# Variants of a nanobody against a Hymenobacter DUF2314 domain-containing protein

Target sequence: MRVLWILLLITSLSSAGGVAQQLPAPPMELVRQVAQASTPLPALPLKEAHRTLGTARRQFQGRRPTGAQLYVVAQGLNEAATPELLVVRVLTWQGPQLTGLIVRVPETHPPAPIELEESAVQDWLLLHSDGREEGNYLGKFWDLEQRLTEQGE

Starting nanobody, numbered sequentially along the chain: QVQLVESGGGLVQAGGSLRLSCAASGLTSRISAMAWFRRAPGKEREFVAAIFRSLDSTYYADSVKGRFTISRDHAKNTVSLQMNSLRPEDTAVYYCAAFEWSVVARKKSIKRKSYWGQGTRVTVSA

Every structure and binding outcome here is predicted by computation rather than measured.

## Phe52Ile/Ile110Leu

In the predictions, Phe52Ile/Ile110Leu appears highly detrimental to binding, so the starting design remains the current lead. The binder's Phe52, in CDR2, rests against target Leu91, Thr99, Pro113 and Ile114. Its Ile110, in CDR3, forms backbone hydrogen bonds with target Gln75 and Leu77 and nestles against Ile114, Leu116 and Ala120. The mutant cannot be placed reliably. Both replacements remain hydrophobic, which suggests that shape matters at one or both positions.

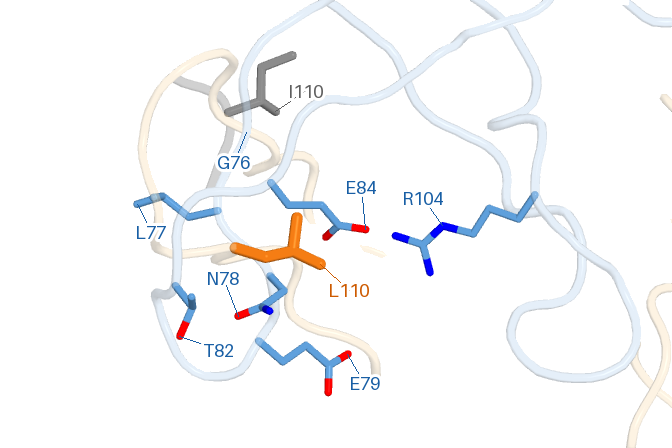
Ile110Leu overlaid on the earlier pose near target Gly76, Leu77 and Asn78, with the old side chain gray, the new one orange and target residues blue. In every panel, a dashed line is a polar contact in that particular model; the discussion ignores those that don't recur across predictions.

## Trp101Arg/Arg112Ser

Due to Trp101Arg/Arg112Ser, the modelled interaction is severely undermined. In CDR3, Trp101 covers target Pro113, Ile114 and Glu115 and hydrogen-bonds to the Glu115 backbone. The binder's Arg112 forms a salt bridge with target Glu84 and lies against Leu86, Ile102 and Ile114. Losing both sets of contacts could explain why no convincing complex emerges.

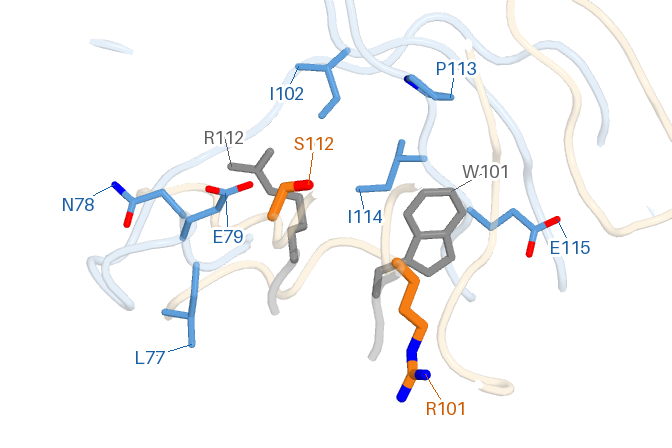
Trp101Arg/Arg112Ser overlaid on the earlier pose, with target Leu77, Ile102 and Pro113 through Glu115.

## Phe52Ser/Ser114Met

Computationally, the binder carrying Phe52Ser/Ser114Met binds far less favorably than the current lead. One replacement removes the CDR2 ring that meets target Pro113 and its neighbors. The other removes a CDR3 hydroxyl that hydrogen-bonds to target Glu79. Either loss could matter, and the mutant has no dependable binding geometry to inspect.

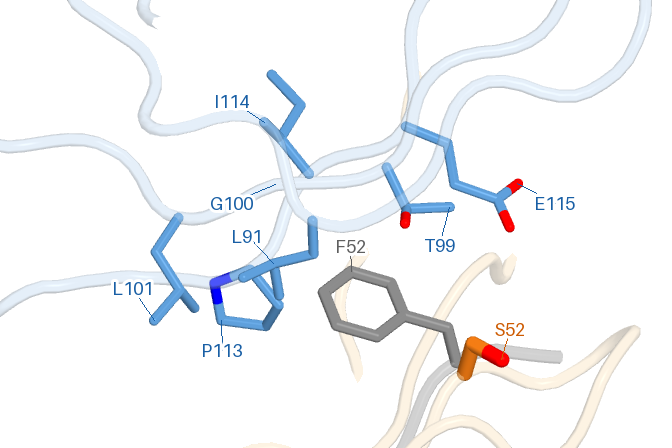
Phe52Ser overlaid on the earlier pose, with target Leu91, Thr99, Pro113 and Ile114.

## Phe99Ile/Arg112Lys

With Phe99Ile/Arg112Lys in place, the binder is expected to bind much worse. Phe99, in CDR3, sits against target Ala112 and Pro113, where a branched isoleucine may substitute poorly for a flat ring. Lysine keeps the charge at binder position 112 but has less reach than arginine. The mutant's placement is too uncertain to test either explanation.

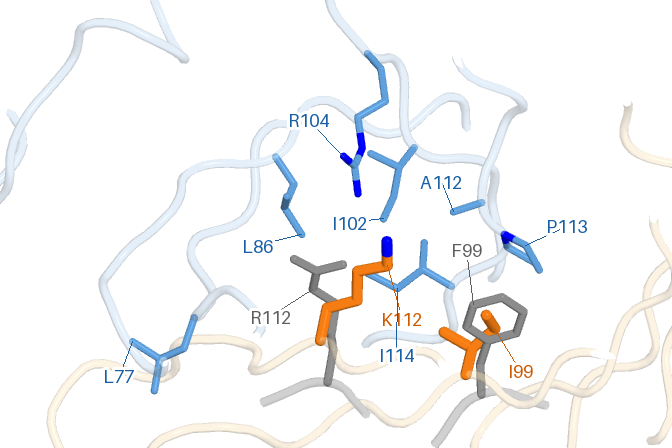
Phe99Ile/Arg112Lys, with target Leu86, Ile102, Arg104, Ala112 and Pro113.

## Ser109Phe/Arg112Leu

Ser109Phe/Arg112Leu appears beneficial to predicted binding, and this CDR3 mutant becomes the current lead. Where Ser109 touched target Gly76, the new phenylalanine lies against Gln75 and Leu77. The binder's Leu112 gives up the salt bridge and only brushes the surface, but it also removes a positive charge from beside target Arg104. Added packing, relief of repulsion, or both could account for the gain.

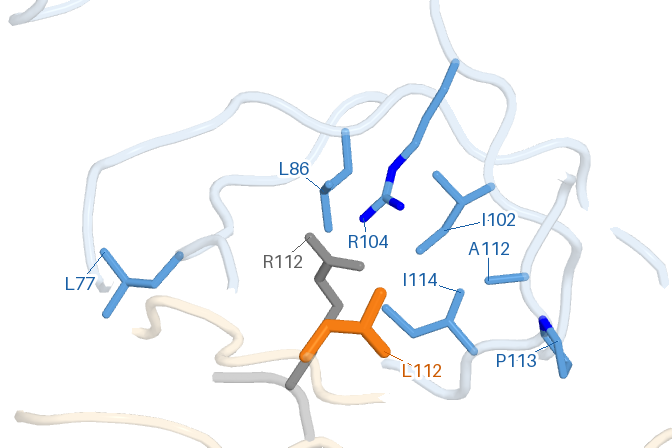
Arg112Leu, with target Leu77, Leu86, Ile102 and Arg104.

## Trp101Leu/Lys108Ser

Trp101Leu/Lys108Ser leaves the predicted strength of the interaction essentially undisturbed, and the pair is not carried forward. The new leucine keeps contact with target Ile114 and Glu115 but loses Pro113 and the hydrogen bond. CDR3 position 108 is peripheral before and after.

Elsewhere, binder Ser32 and Ser54 gain contacts with target Glu115, while binder Glu44 and Trp116 lose target Glu107 and Pro110, respectively. These changes may roughly cancel.

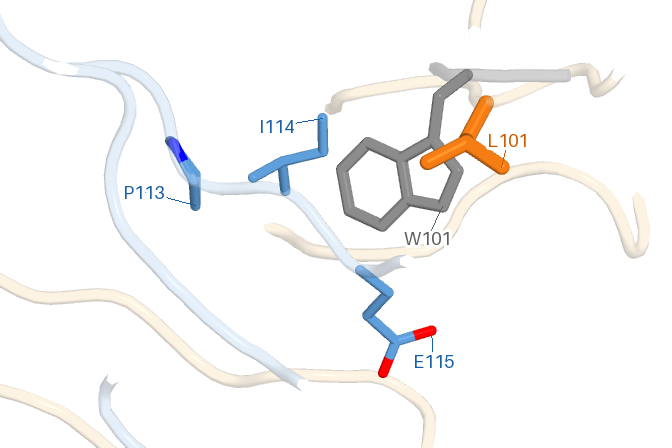
Trp101Leu, with target Pro113, Ile114 and Glu115.

## Phe52Ser/Lys108His

Computationally, the Phe52Ser/Lys108His mutant compares very unfavorably with the current lead and finds no reliable position on the target. Binder Lys108 only grazes target Gln75 and Ser119, whereas binder Phe52 presses against target Thr99, Pro113 and Ile114. The missing ring is the likelier cause, although it is not tested alone.

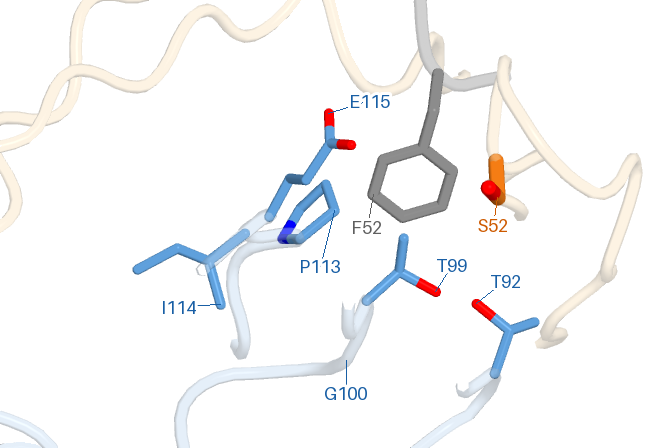
Phe52Ser, with target Thr99, Pro113 and Ile114.

## Phe109His

With Phe109His in place, the binder is predicted to bind worse. Histidine keeps contact with target Leu77 but trades Gln75 for Gly76. Nearby, binder Trp101 loses target Pro113, and binder Ile110 loses target Ile114. The smaller, more polar ring may seat CDR3 less well than phenylalanine does.

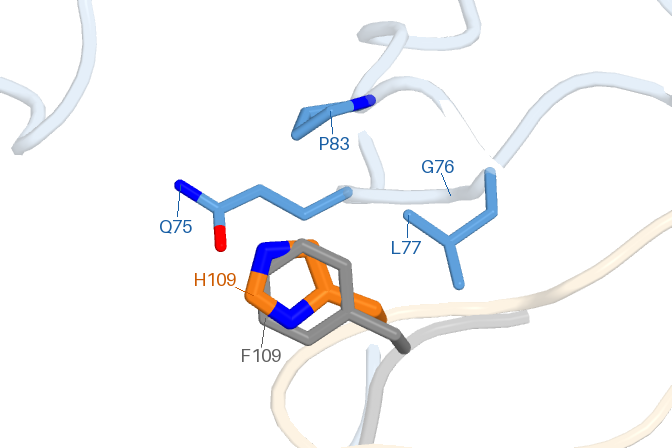
Phe109His, with target Gln75, Gly76, Leu77 and Pro83.

## Leu55Gly/Phe109Asp

Leu55Gly/Phe109Asp appears detrimental to modelled binding. In CDR2, glycine gives up a faint contact with target Gln94. In CDR3, aspartate loses target Gln75 and sets a charge against hydrophobic Leu77, probably a poor match. The binder also shifts, and its Trp101 loses both packing and a hydrogen bond with target Glu115.

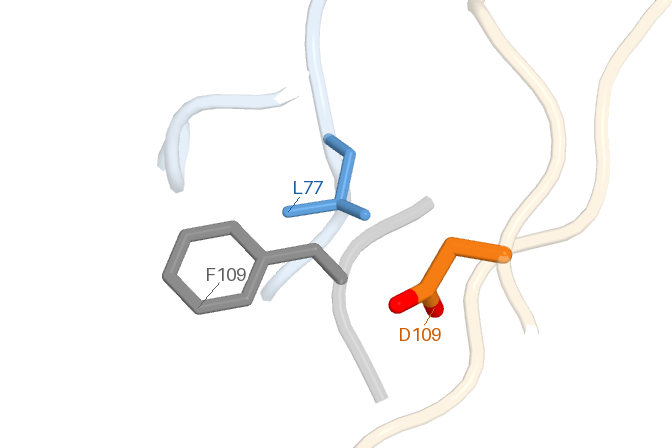
Phe109Asp beside target Leu77, with the old binder overlaid on the new pose.

## Ser54Asp

Due to Ser54Asp, the predicted interaction is greatly weakened. The CDR2 serine hydrogen-bonds to target Glu115, and aspartate puts a negative charge beside that same acidic residue. Binder Tyr59 also loses contact with target Leu101. Exchanging a hydrogen bond for repulsion is the likely reason that so small a replacement costs so much.

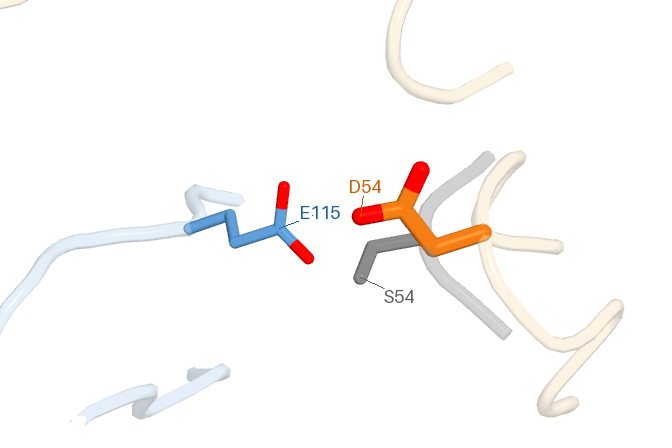
Ser54Asp beside target Glu115.

## Ala50Met

Computationally, the binder carrying Ala50Met binds much less favorably than the current lead. The CDR2 alanine touches target Pro113, and methionine keeps that contact while also reaching Leu101. However, binder Phe52 loses target Ile114. The longer side chain may crowd a spot that a methyl group already fills, disturbing the packing around it.

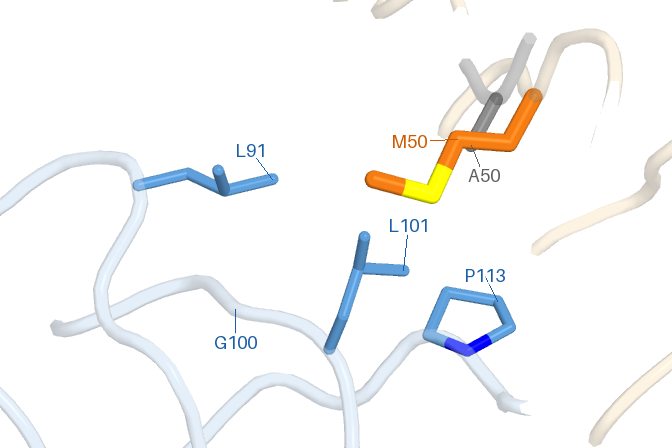
Ala50Met, with target Leu91, Gly100, Leu101 and Pro113.

## Lys111Ile

With Lys111Ile in place, the binder is expected to hold the target less well. The CDR3 lysine only skims target Leu77, while isoleucine settles against it. Meanwhile, binder Ile110 loses target Leu116, and binder Trp116 loses target Pro110. The new hydrophobic contact may come at the expense of the loop's overall fit.

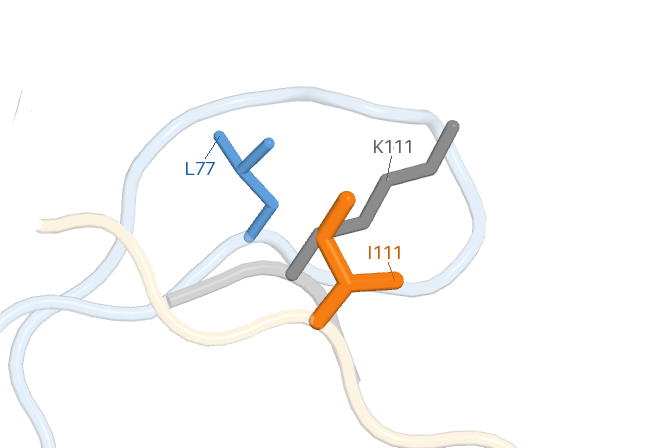
Lys111Ile beside target Leu77.

## Ser57Ile/Phe99Arg

Ser57Ile/Phe99Arg appears harmful to computed binding. CDR2 position 57 goes from a glancing contact with target Thr99 to a firmer one with Thr92. At binder position 99, arginine hydrogen-bonds to the backbone of target Pro113 but gives up the ring's packing against Ala112 and Pro113. Binder Trp101 also loses that proline, so lost nonpolar contact may outweigh the additions.

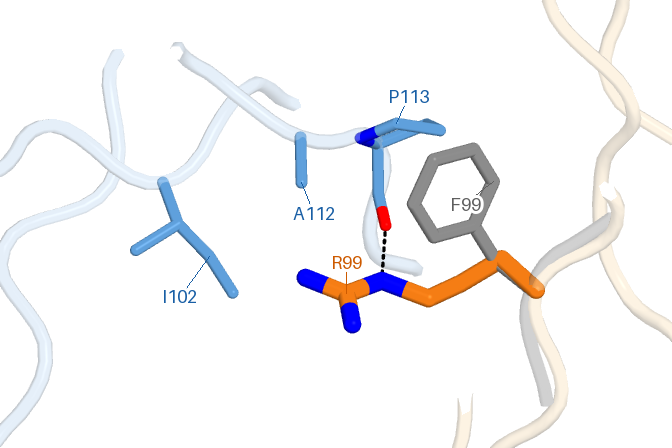
Phe99Arg, with target Ile102, Ala112 and Pro113.

## Ala35Tyr/Phe109Ile

Due to Ala35Tyr/Phe109Ile, the predicted interaction is badly undermined, leaving no trustworthy model of the complex. Ala35, in CDR1, lies just within reach of target Pro113, and there may be no room for tyrosine. Isoleucine removes the ring that meets target Gln75 and Leu77. The two effects cannot be separated.

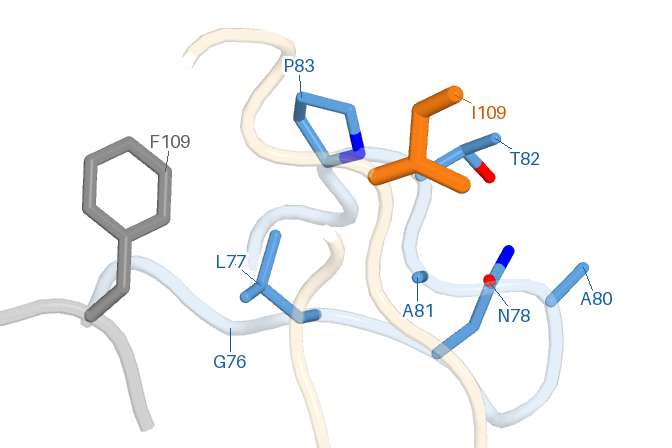
Phe109Ile overlaid on the earlier pose, with target Gly76, Leu77, Asn78 and Pro83.

## Trp101Ile

Computationally, the binder carrying Trp101Ile binds more favorably than the current lead and takes its place. Isoleucine retains only target Ile114 among tryptophan's partners. However, binder Ser32 now rests against target Glu115, and the backbone of binder Ser54 hydrogen-bonds to it.

A smaller side chain may let CDR1 and CDR2 close around that glutamate. Yet Trp101Leu/Lys108Ser gains the same contacts without improving, so they are at best a partial explanation.

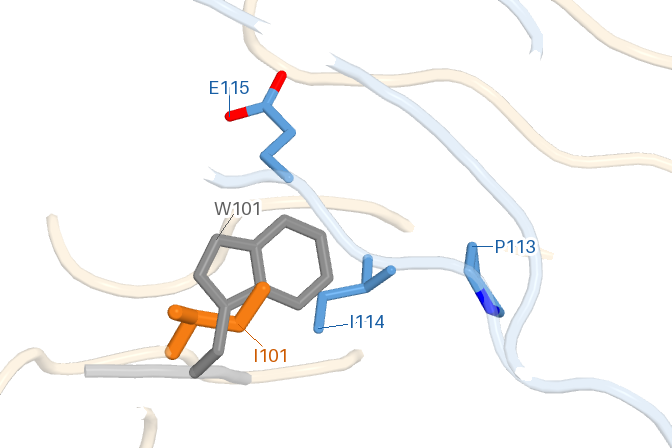
Trp101Ile, with target Pro113, Ile114 and Glu115.

## Asp56Glu/Ile101Asn

With Asp56Glu/Ile101Asn in place, the binder is predicted to bind better, and both replacements are kept. Asparagine stays against target Ile114 and restores a hydrogen bond to the Glu115 backbone. The backbone of binder Arg53 also gains a hydrogen bond to that glutamate. CDR2 position 56 makes no lasting target contact before or after, so asparagine is the likelier contributor, though no mutant isolates it.

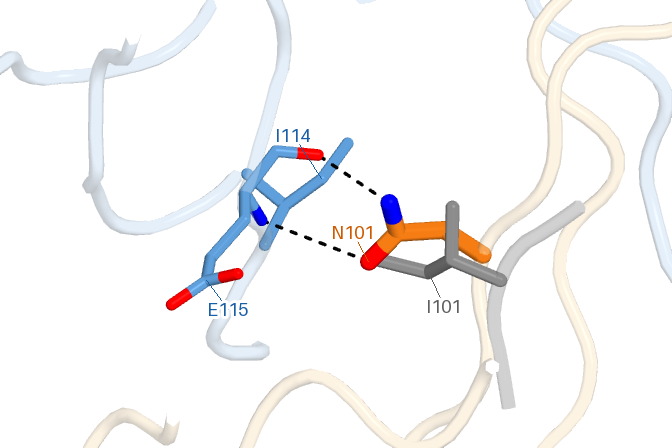
Ile101Asn, with target Ile114 and Glu115.

## What this target wants from a binder

The best design overall carries Asp56Glu/Trp101Asn/Ser109Phe/Arg112Leu. It is predicted to bind far better than the start, with a confidently modelled interface.

Final sequence: QVQLVESGGGLVQAGGSLRLSCAASGLTSRISAMAWFRRAPGKEREFVAAIFRSLESTYYADSVKGRFTISRDHAKNTVSLQMNSLRPEDTAVYYCAAFENSVVARKKFIKLKSYWGQGTRVTVSA

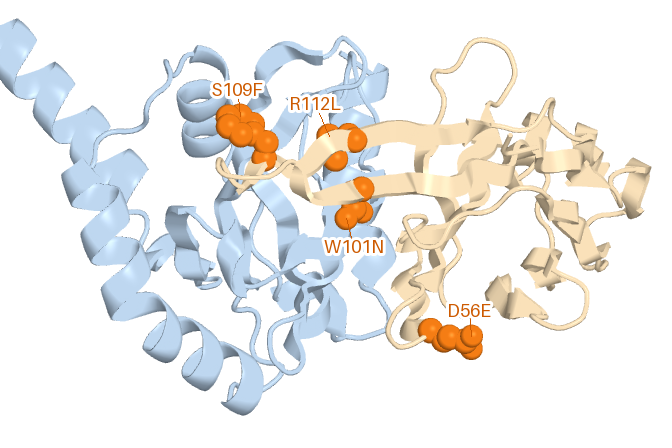
The whole final complex, with the target pale blue, the binder pale orange and side chains that differ from the start as orange spheres.

The predictions favor a close nonpolar fit around target Pro113, supplied by the binder's aromatic Phe52 and Phe99 and its small Ala33 and Ala50. Every mutant lacking either ring fares worse, though each also carries a second replacement. Alongside them, binder Phe47 and Tyr59 cover target Leu101.

Around target Glu115, the models favor neutral hydrogen-bonding groups: serine at binder position 54, the neighboring CDR2 backbone, and a compact residue at 101. Isoleucine there improves on tryptophan, and the best design has asparagine.

Along target Gln75 to Glu79, the favored CDR3 pairs its backbone with the target's through Ile110 and Leu112. Phenylalanine outperforms histidine at binder position 109, and leucine at 112 avoids a like charge near target Arg104. Binder Lys113 and Ser114 add a salt bridge and hydrogen bonds to target Glu79.

The predictions argue against a negative charge at binder position 54, a bulky residue at 50 and isoleucine at 111. The latter two add local contacts yet lower predicted binding, so a replacement is best judged by what happens across the whole interface.